Designing a minibinder against AfsQ1

Our target is the transcriptional regulatory protein AfsQ1 from Chloroflexota, and this sequence may represent one domain of it: MILAKRRIFVIEDDMPARAVMQAFLEQAGATVGFDRWGRDTTERLRTFAPVDVLLLDLMLPNGVTGFEIFAEIRAAPEFSNLPIIAVSAMDRDLALPLTRSQGFAGFIPKPIQMRSFARQVAKILSGGQVWGDYD

The site is a helical surface with neighbouring loops, and we approach it with a 73-residue minibinder that starts out as follows: SLNAYFAQLFKELRKLPSFIEYSEEQRHAYGKSFLARMMKENGDNSLDPEEIEEITPIIALIMKRYAQHLKEQ

Backbone model:
């Protein structure tokens, strides 16, 4: 299992998308926690901890952006080194410079690709680079 | 595409509330039948038997998580 014993938190408001991501990650061996609102995220991460990686949608409802949530999480010292991967339908040419410059660990475009999604997450966790490339 | 199949899955499950009480065996059987039907209806020969075997339990997991979501609302 390529994600065996990994603890992954997902911030995604769309229930179908969340269920699909959760199923692929769990099939790869991960324990998955989730939040759909992006509110009180730091407290929810503390409850789920330990956390190996956060998967974060850049485009959340009601004008909330993943960049705001990223900043909130980074303000908590215990999560200053938590890898945060953007998983989003945001235009790739817009998202890449923004996510790179802010210190995201990678970018995975939506819709996720069945065969590569878990491997892409595992690659980032091992120090590799995934920035919207084809696999 | 597989993403289109997942979208259709949710559409069908919204019209099949009995799925909420499916056992693990029933979810797996539904997933296998659903995937075969989608491939046939779309003339899709792109998935080999190994891929079908890998996708079927993923569909069953999606059904389980959706059922849990519906029970919690």
């Amino acid at each position: 299992m390529i994600l065996a014993k990994r603890r992954i938190f997902v911030i995604e408001d769309d229930m179908p998308a969340r269920a699909v991501m959760q199923a692929f990650l769990e099939q790869a061996g991960a324990t998955v926690g989730f939040d759909r609102w992006g509110r009180d995220t730091t407290e929810r991460l503390r409850t789920f901890a330990p956390v190996d990686v956060l998967l974060l949608d850049l485009m959340l409802p009601n004008g909330v952006t993943g960049f705001e949530i990223f900043a909130e999480i980074r303000a908590a010292p215990e999560f200053s080194n938590l890898p945060i991967i953007a998983v989003s339908a945001m235009d790739r040419d817009l998202a890449l410079p923004l996510t790179r410059s802010q210190g995201f660990a990678g970018f995975i475009p939506k819709p996720i690709q069945m065969r590569s999604f878990a491997r892409q997450v595992a690659k980032i966790l091992s120090g590799g680079q995934v920035w919207g490339d084809y696999d | 595409s597989l993403n289109a199949y997942f979208a259709q899955l949710f559409k069908e499950l919204r019209k099949l509330p009995s799925f909420i009480e499916y056992s693990e065996e029933q979810r797996h059987a539904y997933g296998k039948s659903f995937l075969a039907r989608m491939m046939k209806e779309n003339g899709d020969n792109s998935l080999d038997p190994e891929e079908i075997e890998e996708i079927t339990p993923i569909i069953a997991l999606i059904m389980k998580r959706y059922a849990q979501h519906l029970k919690e609302q």

All the structures and binding effects here are computed rather than measured, so they may be mistaken.

On the target, the helical part of the site runs from Met15 to Gln27, and a loop presents Met114 and Arg115. The binder faces them with Leu2, Phe6 and Phe10 from its first helix, and with a stretch of its fourth helix from Glu51 to His69. Every change is made to the best binder so far, which we call the baseline.

The first trial is Glu51Trp, and what it does to predicted binding is essentially nothing. The glutamate, in the fourth helix, forms a salt bridge with the target's Arg115, whereas the tryptophan lies against that arginine. Aromatic rings pair well with arginine, so one interaction may simply replace the other. We keep Glu51.

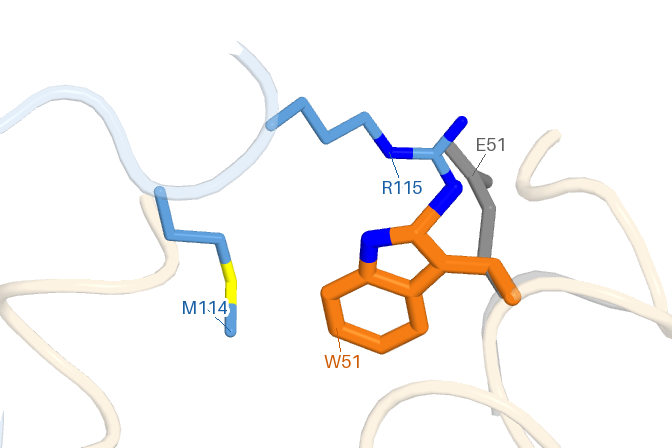
Glu51Trp is shown with the old side chain in gray, the new one in orange, and target residues Met114 and Arg115 in blue. The close-ups each come from a single predicted structure, whose polar contacts are dashed; a bond that most other predictions lack is treated as absent in the text.

Next we assess Phe6Met with Tyr66His, and binding is predicted to be far weaker than the baseline's. In the baseline, Phe6 rests on the target's Val20 and Phe24, and Tyr66 on its Met15. The variant cannot be placed reliably, so we have no new contacts to read. Reduced hydrophobic coverage is a plausible cause, though we cannot assign it to either change, and both are dropped.

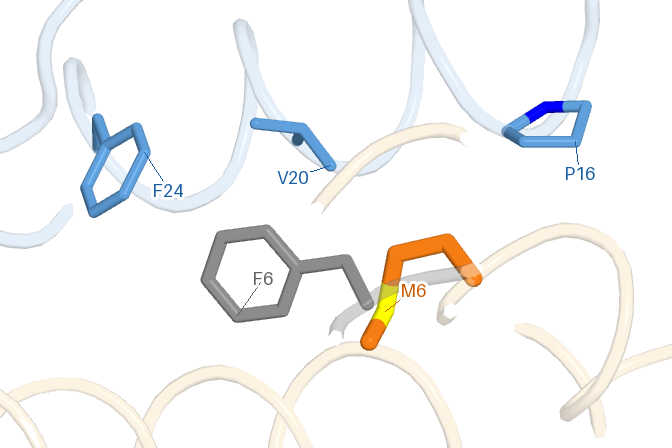
Phe6Met is shown beside target residues Pro16, Val20 and Phe24.

Incorporating Phe10Gly and Tyr66Phe is expected to reduce affinity sharply. Both original rings touch the target's Met15, and Phe10 also covers its Pro16. Again, no dependable bound arrangement emerges. Glycine removes a whole side chain and can loosen a helix, which makes it a likelier suspect than the loss of a hydroxyl, but the trial does not separate them. The baseline stands.

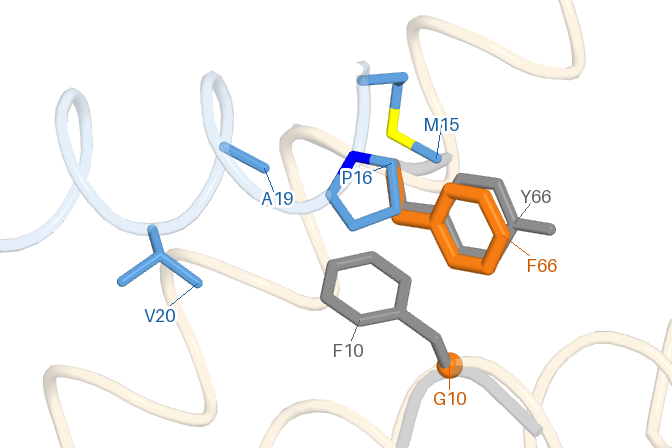
Phe10Gly and Tyr66Phe are laid onto the earlier design's pose, near target residues Met15, Pro16, Ala19 and Val20.

As a result of Leu47Phe and Pro57Asn, a great deal of predicted affinity is gained. Leu47, in a binder loop, has no consistent contact with the target, while the phenylalanine reaches the target's Arg115. Position 57 only grazes the target's Gln27 before and after. The ring may offer the arginine a favorable surface, and removing a proline may steady the fourth helix. Either could matter, and both enter the baseline.

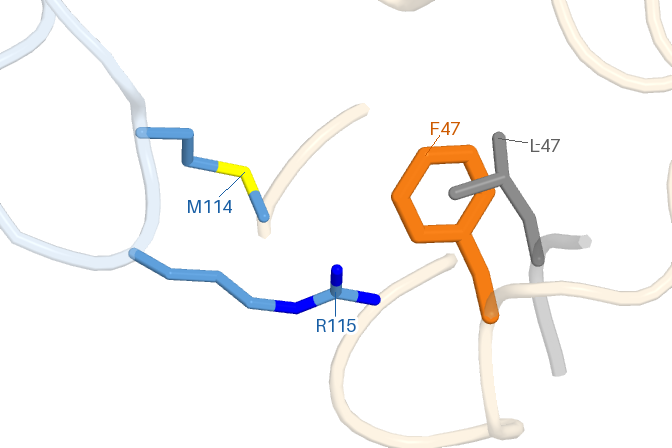
Leu47Phe is shown with target residues Met114 and Arg115.

What Phe6Ile with Arg65Lys does to modelled binding is reduce it greatly. Isoleucine at position 6 meets the target's Met114 in place of its Val20 and Phe24. Lysine at 65 preserves the salt bridge to the target's Glu26 but gives up its Ala19. Elsewhere, binder Ile55 loses target Met114, and binder Ile58 picks up target Ala23. This suggests that the interface settles into a poorer fit, and we keep neither change.

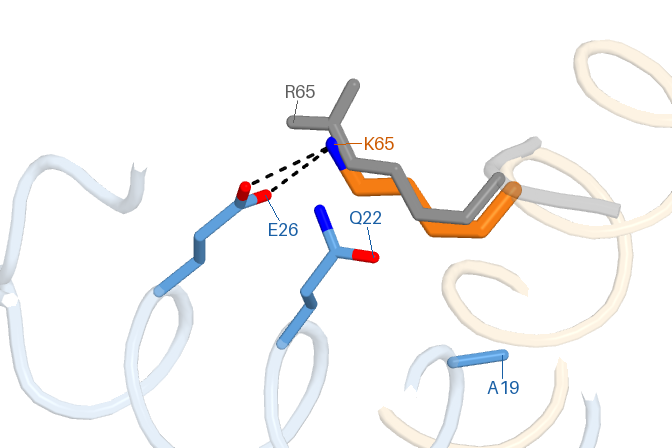
Arg65Lys is shown with target residues Ala19, Gln22 and Glu26.

Now it is Phe10Arg that we assess, and its computed binding is much weaker. The ring that covers the target's Met15 and Pro16 gives way to a flexible, charged side chain, and the variant finds no trustworthy position on the target. We can infer that this nonpolar patch is a poor home for a charge. Phe10 stays.

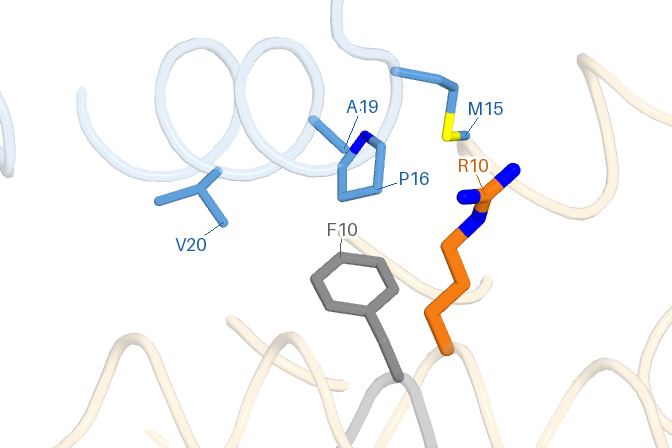
Phe10Arg is shown near target residues Met15, Pro16, Ala19 and Val20.

Incorporating Ser18Gly and His28Lys is predicted to boost affinity. These positions lie in the binder's second and third helices, and neither holds a lasting contact with the target before or after. The contacts do not explain the gain. Both changes are carried forward.

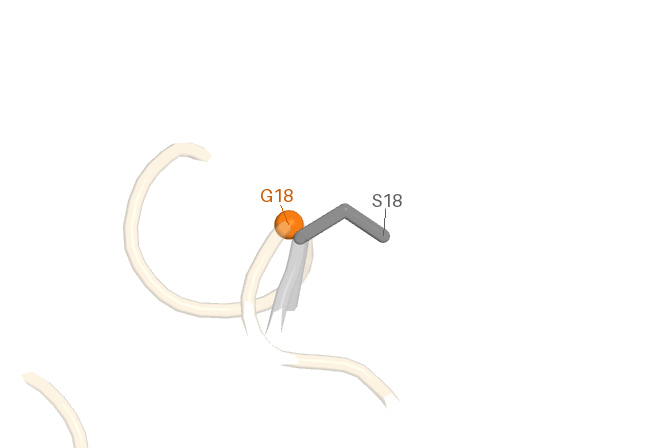
Ser18Gly is shown, with no target residue near enough to draw.

With Leu2Ile and Phe47Gln, much of the expected affinity is lost. Leu2 touches the target's Met114 and Phe47 its Arg115, but neither replacement holds on to the target. The backbone hydrogen bond between binder Ser46 and target Arg115 also goes, as does the contact of binder Ile58 with target Met114. Together, the changes seem to loosen the hold on the target's loop, and we discard them.

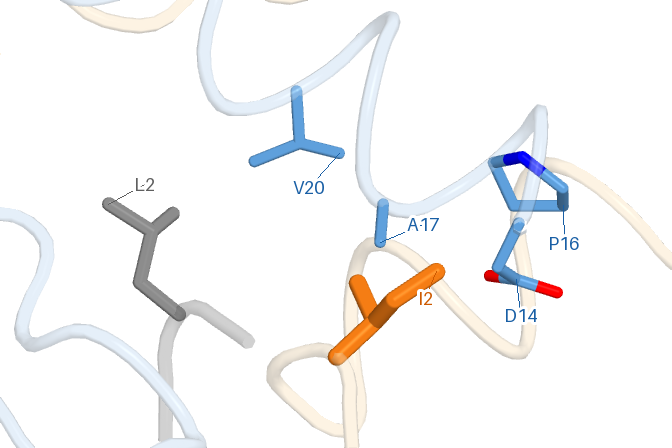
Leu2Ile is shown with the old binder laid onto the new pose, near target residues Asp14, Pro16, Ala17 and Val20.

What Ile58Val does to predicted binding is weaken it severely. The isoleucine, in the fourth helix, spans the target's Phe24, Gln27 and Met114. Valine, one carbon smaller, still meets the helical residues but no longer reaches Met114. In this baseline, that carbon may be what links the two parts of the site. We retain Ile58.

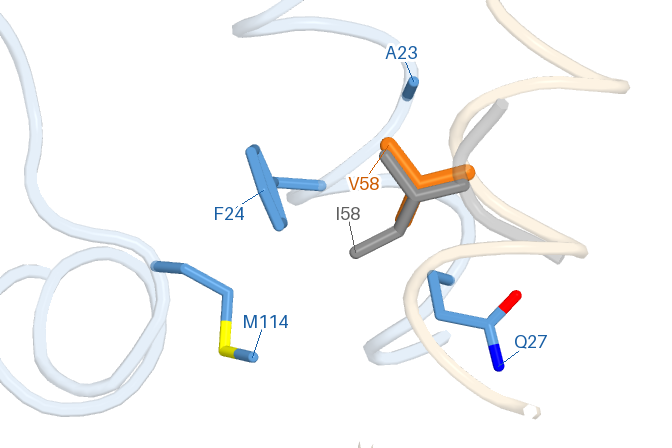
Ile58Val is shown among target residues Ala23, Phe24, Gln27 and Met114.

We turn to Arg65Lys with Tyr66Trp, whose modelled binding is far weaker than the baseline's. Lysine keeps the target's Gln22 and the salt bridge to its Glu26, but again loses its Ala19. Tryptophan still touches target Met15, yet binder Phe10 no longer does, and binder Ile58 slips off target Met114. The larger ring may displace its neighbours, although the lysine could also contribute. Neither is kept.

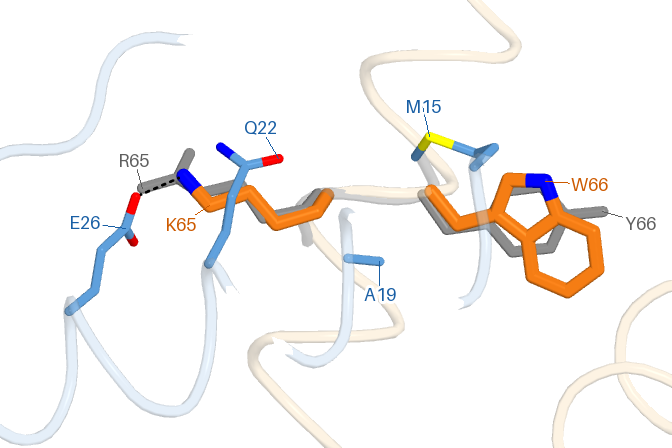
Arg65Lys and Tyr66Trp are shown with target residues Met15, Ala19, Gln22 and Glu26.

Introducing Phe10Met and Arg65Tyr is expected to cut affinity heavily. Locally, little looks amiss. Methionine still covers the target's Met15 and Pro16, and tyrosine lies along its Ala19, Gln22, Ala23 and Glu26, with a hydrogen bond replacing the salt bridge. However, binder Ser46 and Phe47 both lose target Arg115. The binder may have shifted unfavorably, but the contacts leave the cause uncertain. The baseline is unchanged.

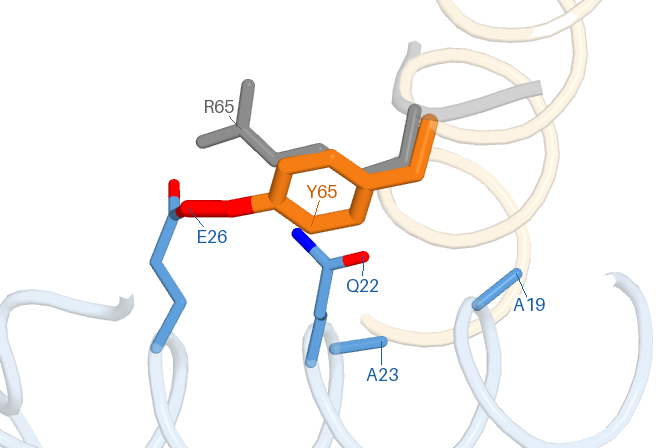
Arg65Tyr is shown with target residues Ala19, Gln22, Ala23 and Glu26.

As a result of Glu51Arg and Leu61Ser, computed affinity falls steeply. Position 51 loses its salt bridge to the target's Arg115 and merely brushes its Met114. Leu61 covers the target's Ala23 and Gln27, while serine reaches only Ala23. Binder Ile58 gains that alanine, but binder Ser46 and Phe47 let go of target Arg115. Repulsion between arginines and a smaller hydrophobic surface are both plausible causes, and we drop the pair.

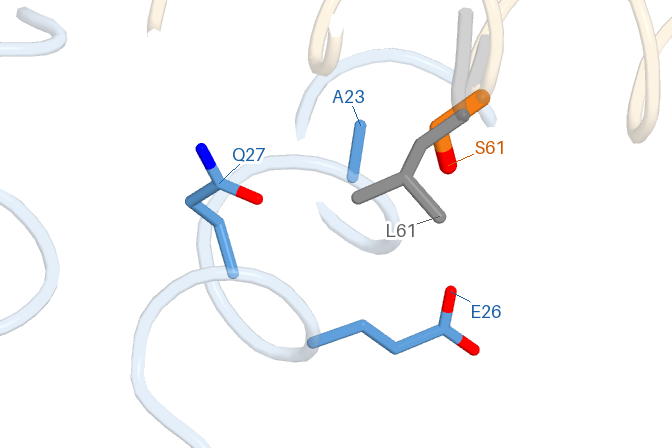
Leu61Ser is shown with target residues Ala23, Glu26 and Gln27.

What Arg65His does to predicted binding is improve it greatly. Histidine maintains the arginine's contacts with the target's Ala19 and Gln22, and meets its Glu26 through a hydrogen bond instead of a salt bridge. Perhaps the compact ring does a similar job with less flexibility to give up than arginine or lysine, and with less bulk than tyrosine. This change comes alone, so it earns the credit, and His65 joins the baseline.

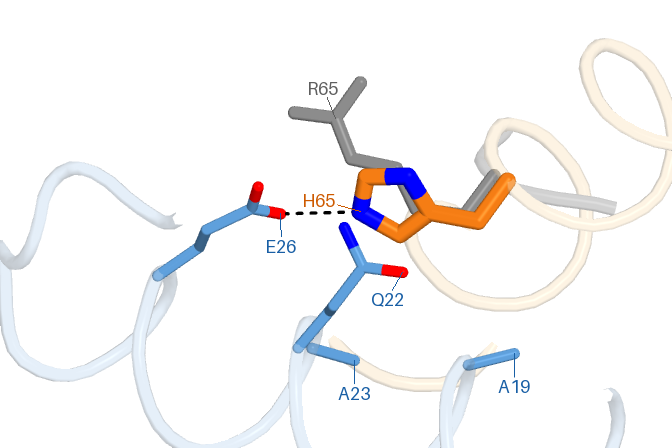
Arg65His is shown with target residues Ala19, Gln22, Ala23 and Glu26.

The next variant assessed carries Glu24Lys and Asn45Asp, and its expected binding is on par with the baseline's. One position is in the binder's third helix and the other in a loop. Neither engages the target consistently in either form, which may be why the altered charges matter little. We keep the baseline.

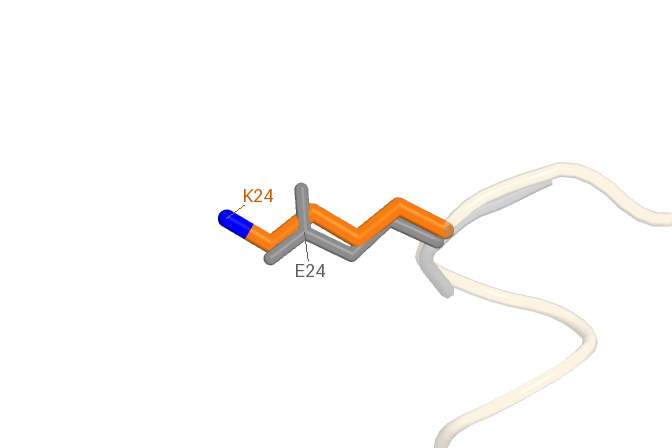
Glu24Lys is shown, with no target residue close enough to appear.

Incorporating Asn57Asp is predicted to leave affinity about where it is. Both side chains only skim the target's Gln27, so the added charge probably has little to interact with. Asn57 remains.

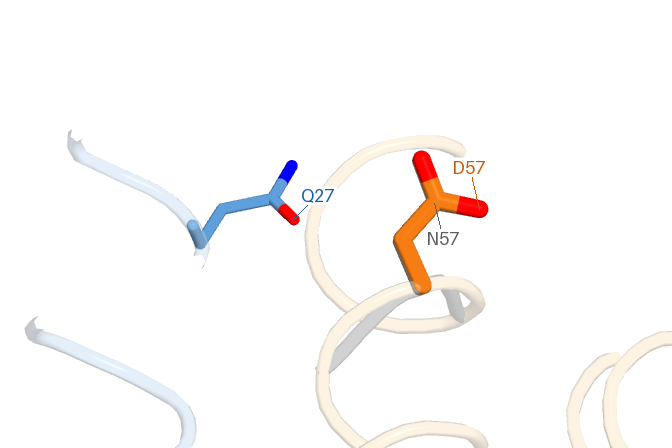
Asn57Asp is shown beside target residue Gln27.

As a result of Phe10Tyr, modelled affinity is lost. The ring still covers the target's Met15 and Pro16, and the new hydroxyl even forms a hydrogen bond to the backbone of that proline. One reading is that the bond does not repay the cost of taking a polar group out of water and setting it against a nonpolar patch. We stay with phenylalanine.

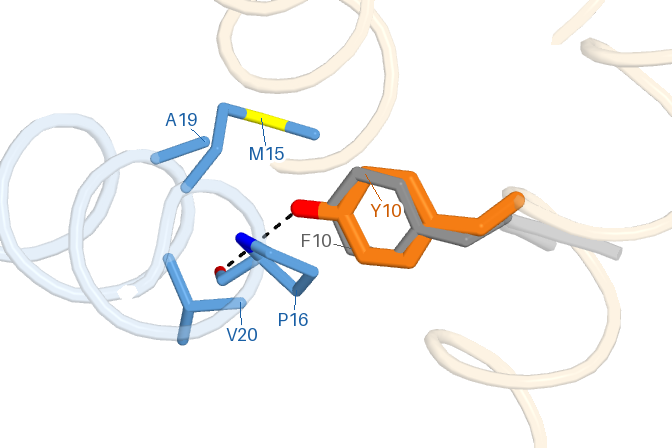
Phe10Tyr is shown with target residues Met15, Pro16, Ala19 and Val20.

What Asn45Asp with Ile58Val does to computed binding is next to nothing. Position 45 remains free of the target, and this time valine keeps the target's Phe24, Gln27 and Met114. Retaining Met114 may explain the contrast with the earlier valine trial, though His65 and Asp45 both distinguish this variant from that one. Binder Ser46 and Phe47 lose target Arg115, and binder Glu54 loses target Gln27, without an evident penalty, so we should be cautious about blaming earlier losses on the Arg115 contacts alone. Neither change is adopted.

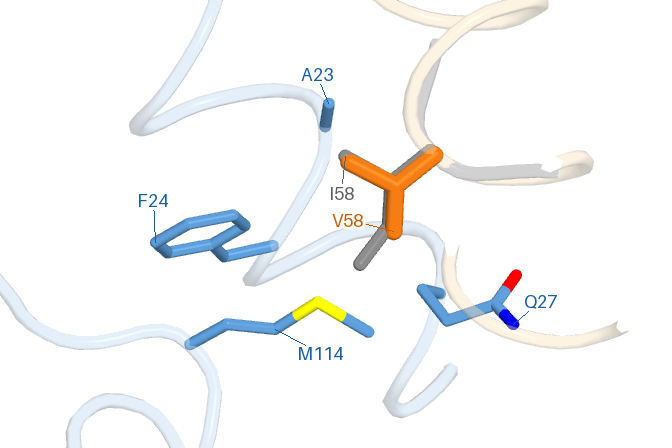
Ile58Val is shown with target residues Ala23, Phe24, Gln27 and Met114.

Here it is Ser46Asp that we assess, and its predicted binding roughly matches the baseline's. Both residues make the backbone hydrogen bond to the target's Arg115, which suggests that this link depends little on the choice between these side chains. Ser46 stays.

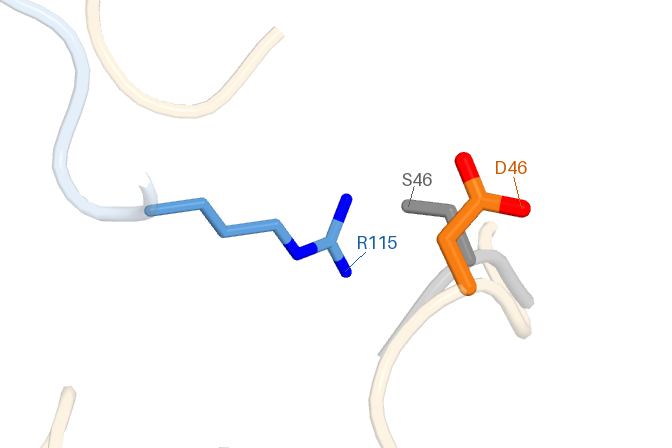
Ser46Asp is shown beside target residue Arg115.

The best design overall therefore carries Ser18Gly, His28Lys, Leu47Phe, Pro57Asn and Arg65His. It is predicted to bind far better than the starting design, with a confidently modelled interface, and its sequence is: SLNAYFAQLFKELRKLPGFIEYSEEQRKAYGKSFLARMMKENGDNSFDPEEIEEITNIIALIMKHYAQHLKEQ

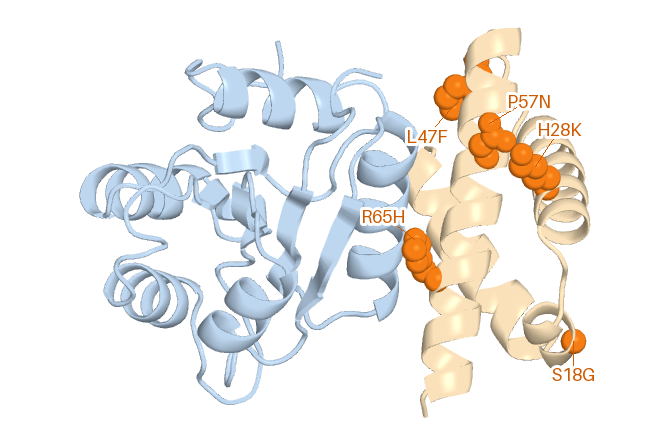
The whole final complex is shown with the target in pale blue, the binder in pale orange, and side chains that differ from the start as orange spheres.

So what does this target want from a binder? Along the target's helix, the predictions favor close hydrophobic coverage. The binder's Phe6 and Phe10 lie over the target's Met15, Pro16, Val20 and Phe24, supported by the binder's Ile58, Leu61, Ile62, Tyr66 and His69. Position 10 does best with phenylalanine, and isoleucine is the safer choice at 58, where it also reaches target Met114. At position 65, the favored side chain is a compact histidine that hydrogen bonds to target Glu26.

At the target's loop, the favored design surrounds Met114 with its own Leu2, Glu54, Ile55 and Ile58, while its Asn3 hydrogen bonds to the backbone of target Ile112. It meets target Arg115 with an aromatic ring at 47, a backbone hydrogen bond from 46, and glutamate at 51, where tryptophan does about as well in the starting design.

The predictions argue against arginine or an added hydroxyl at binder position 10. Less directly, since those changes come in pairs, they also argue against giving up the phenylalanines at 6 and 47, replacing Leu2 or Tyr66, shrinking Leu61, or placing a positive charge at 51. They favor preserving the nonpolar fit, even over gaining an extra hydrogen bond.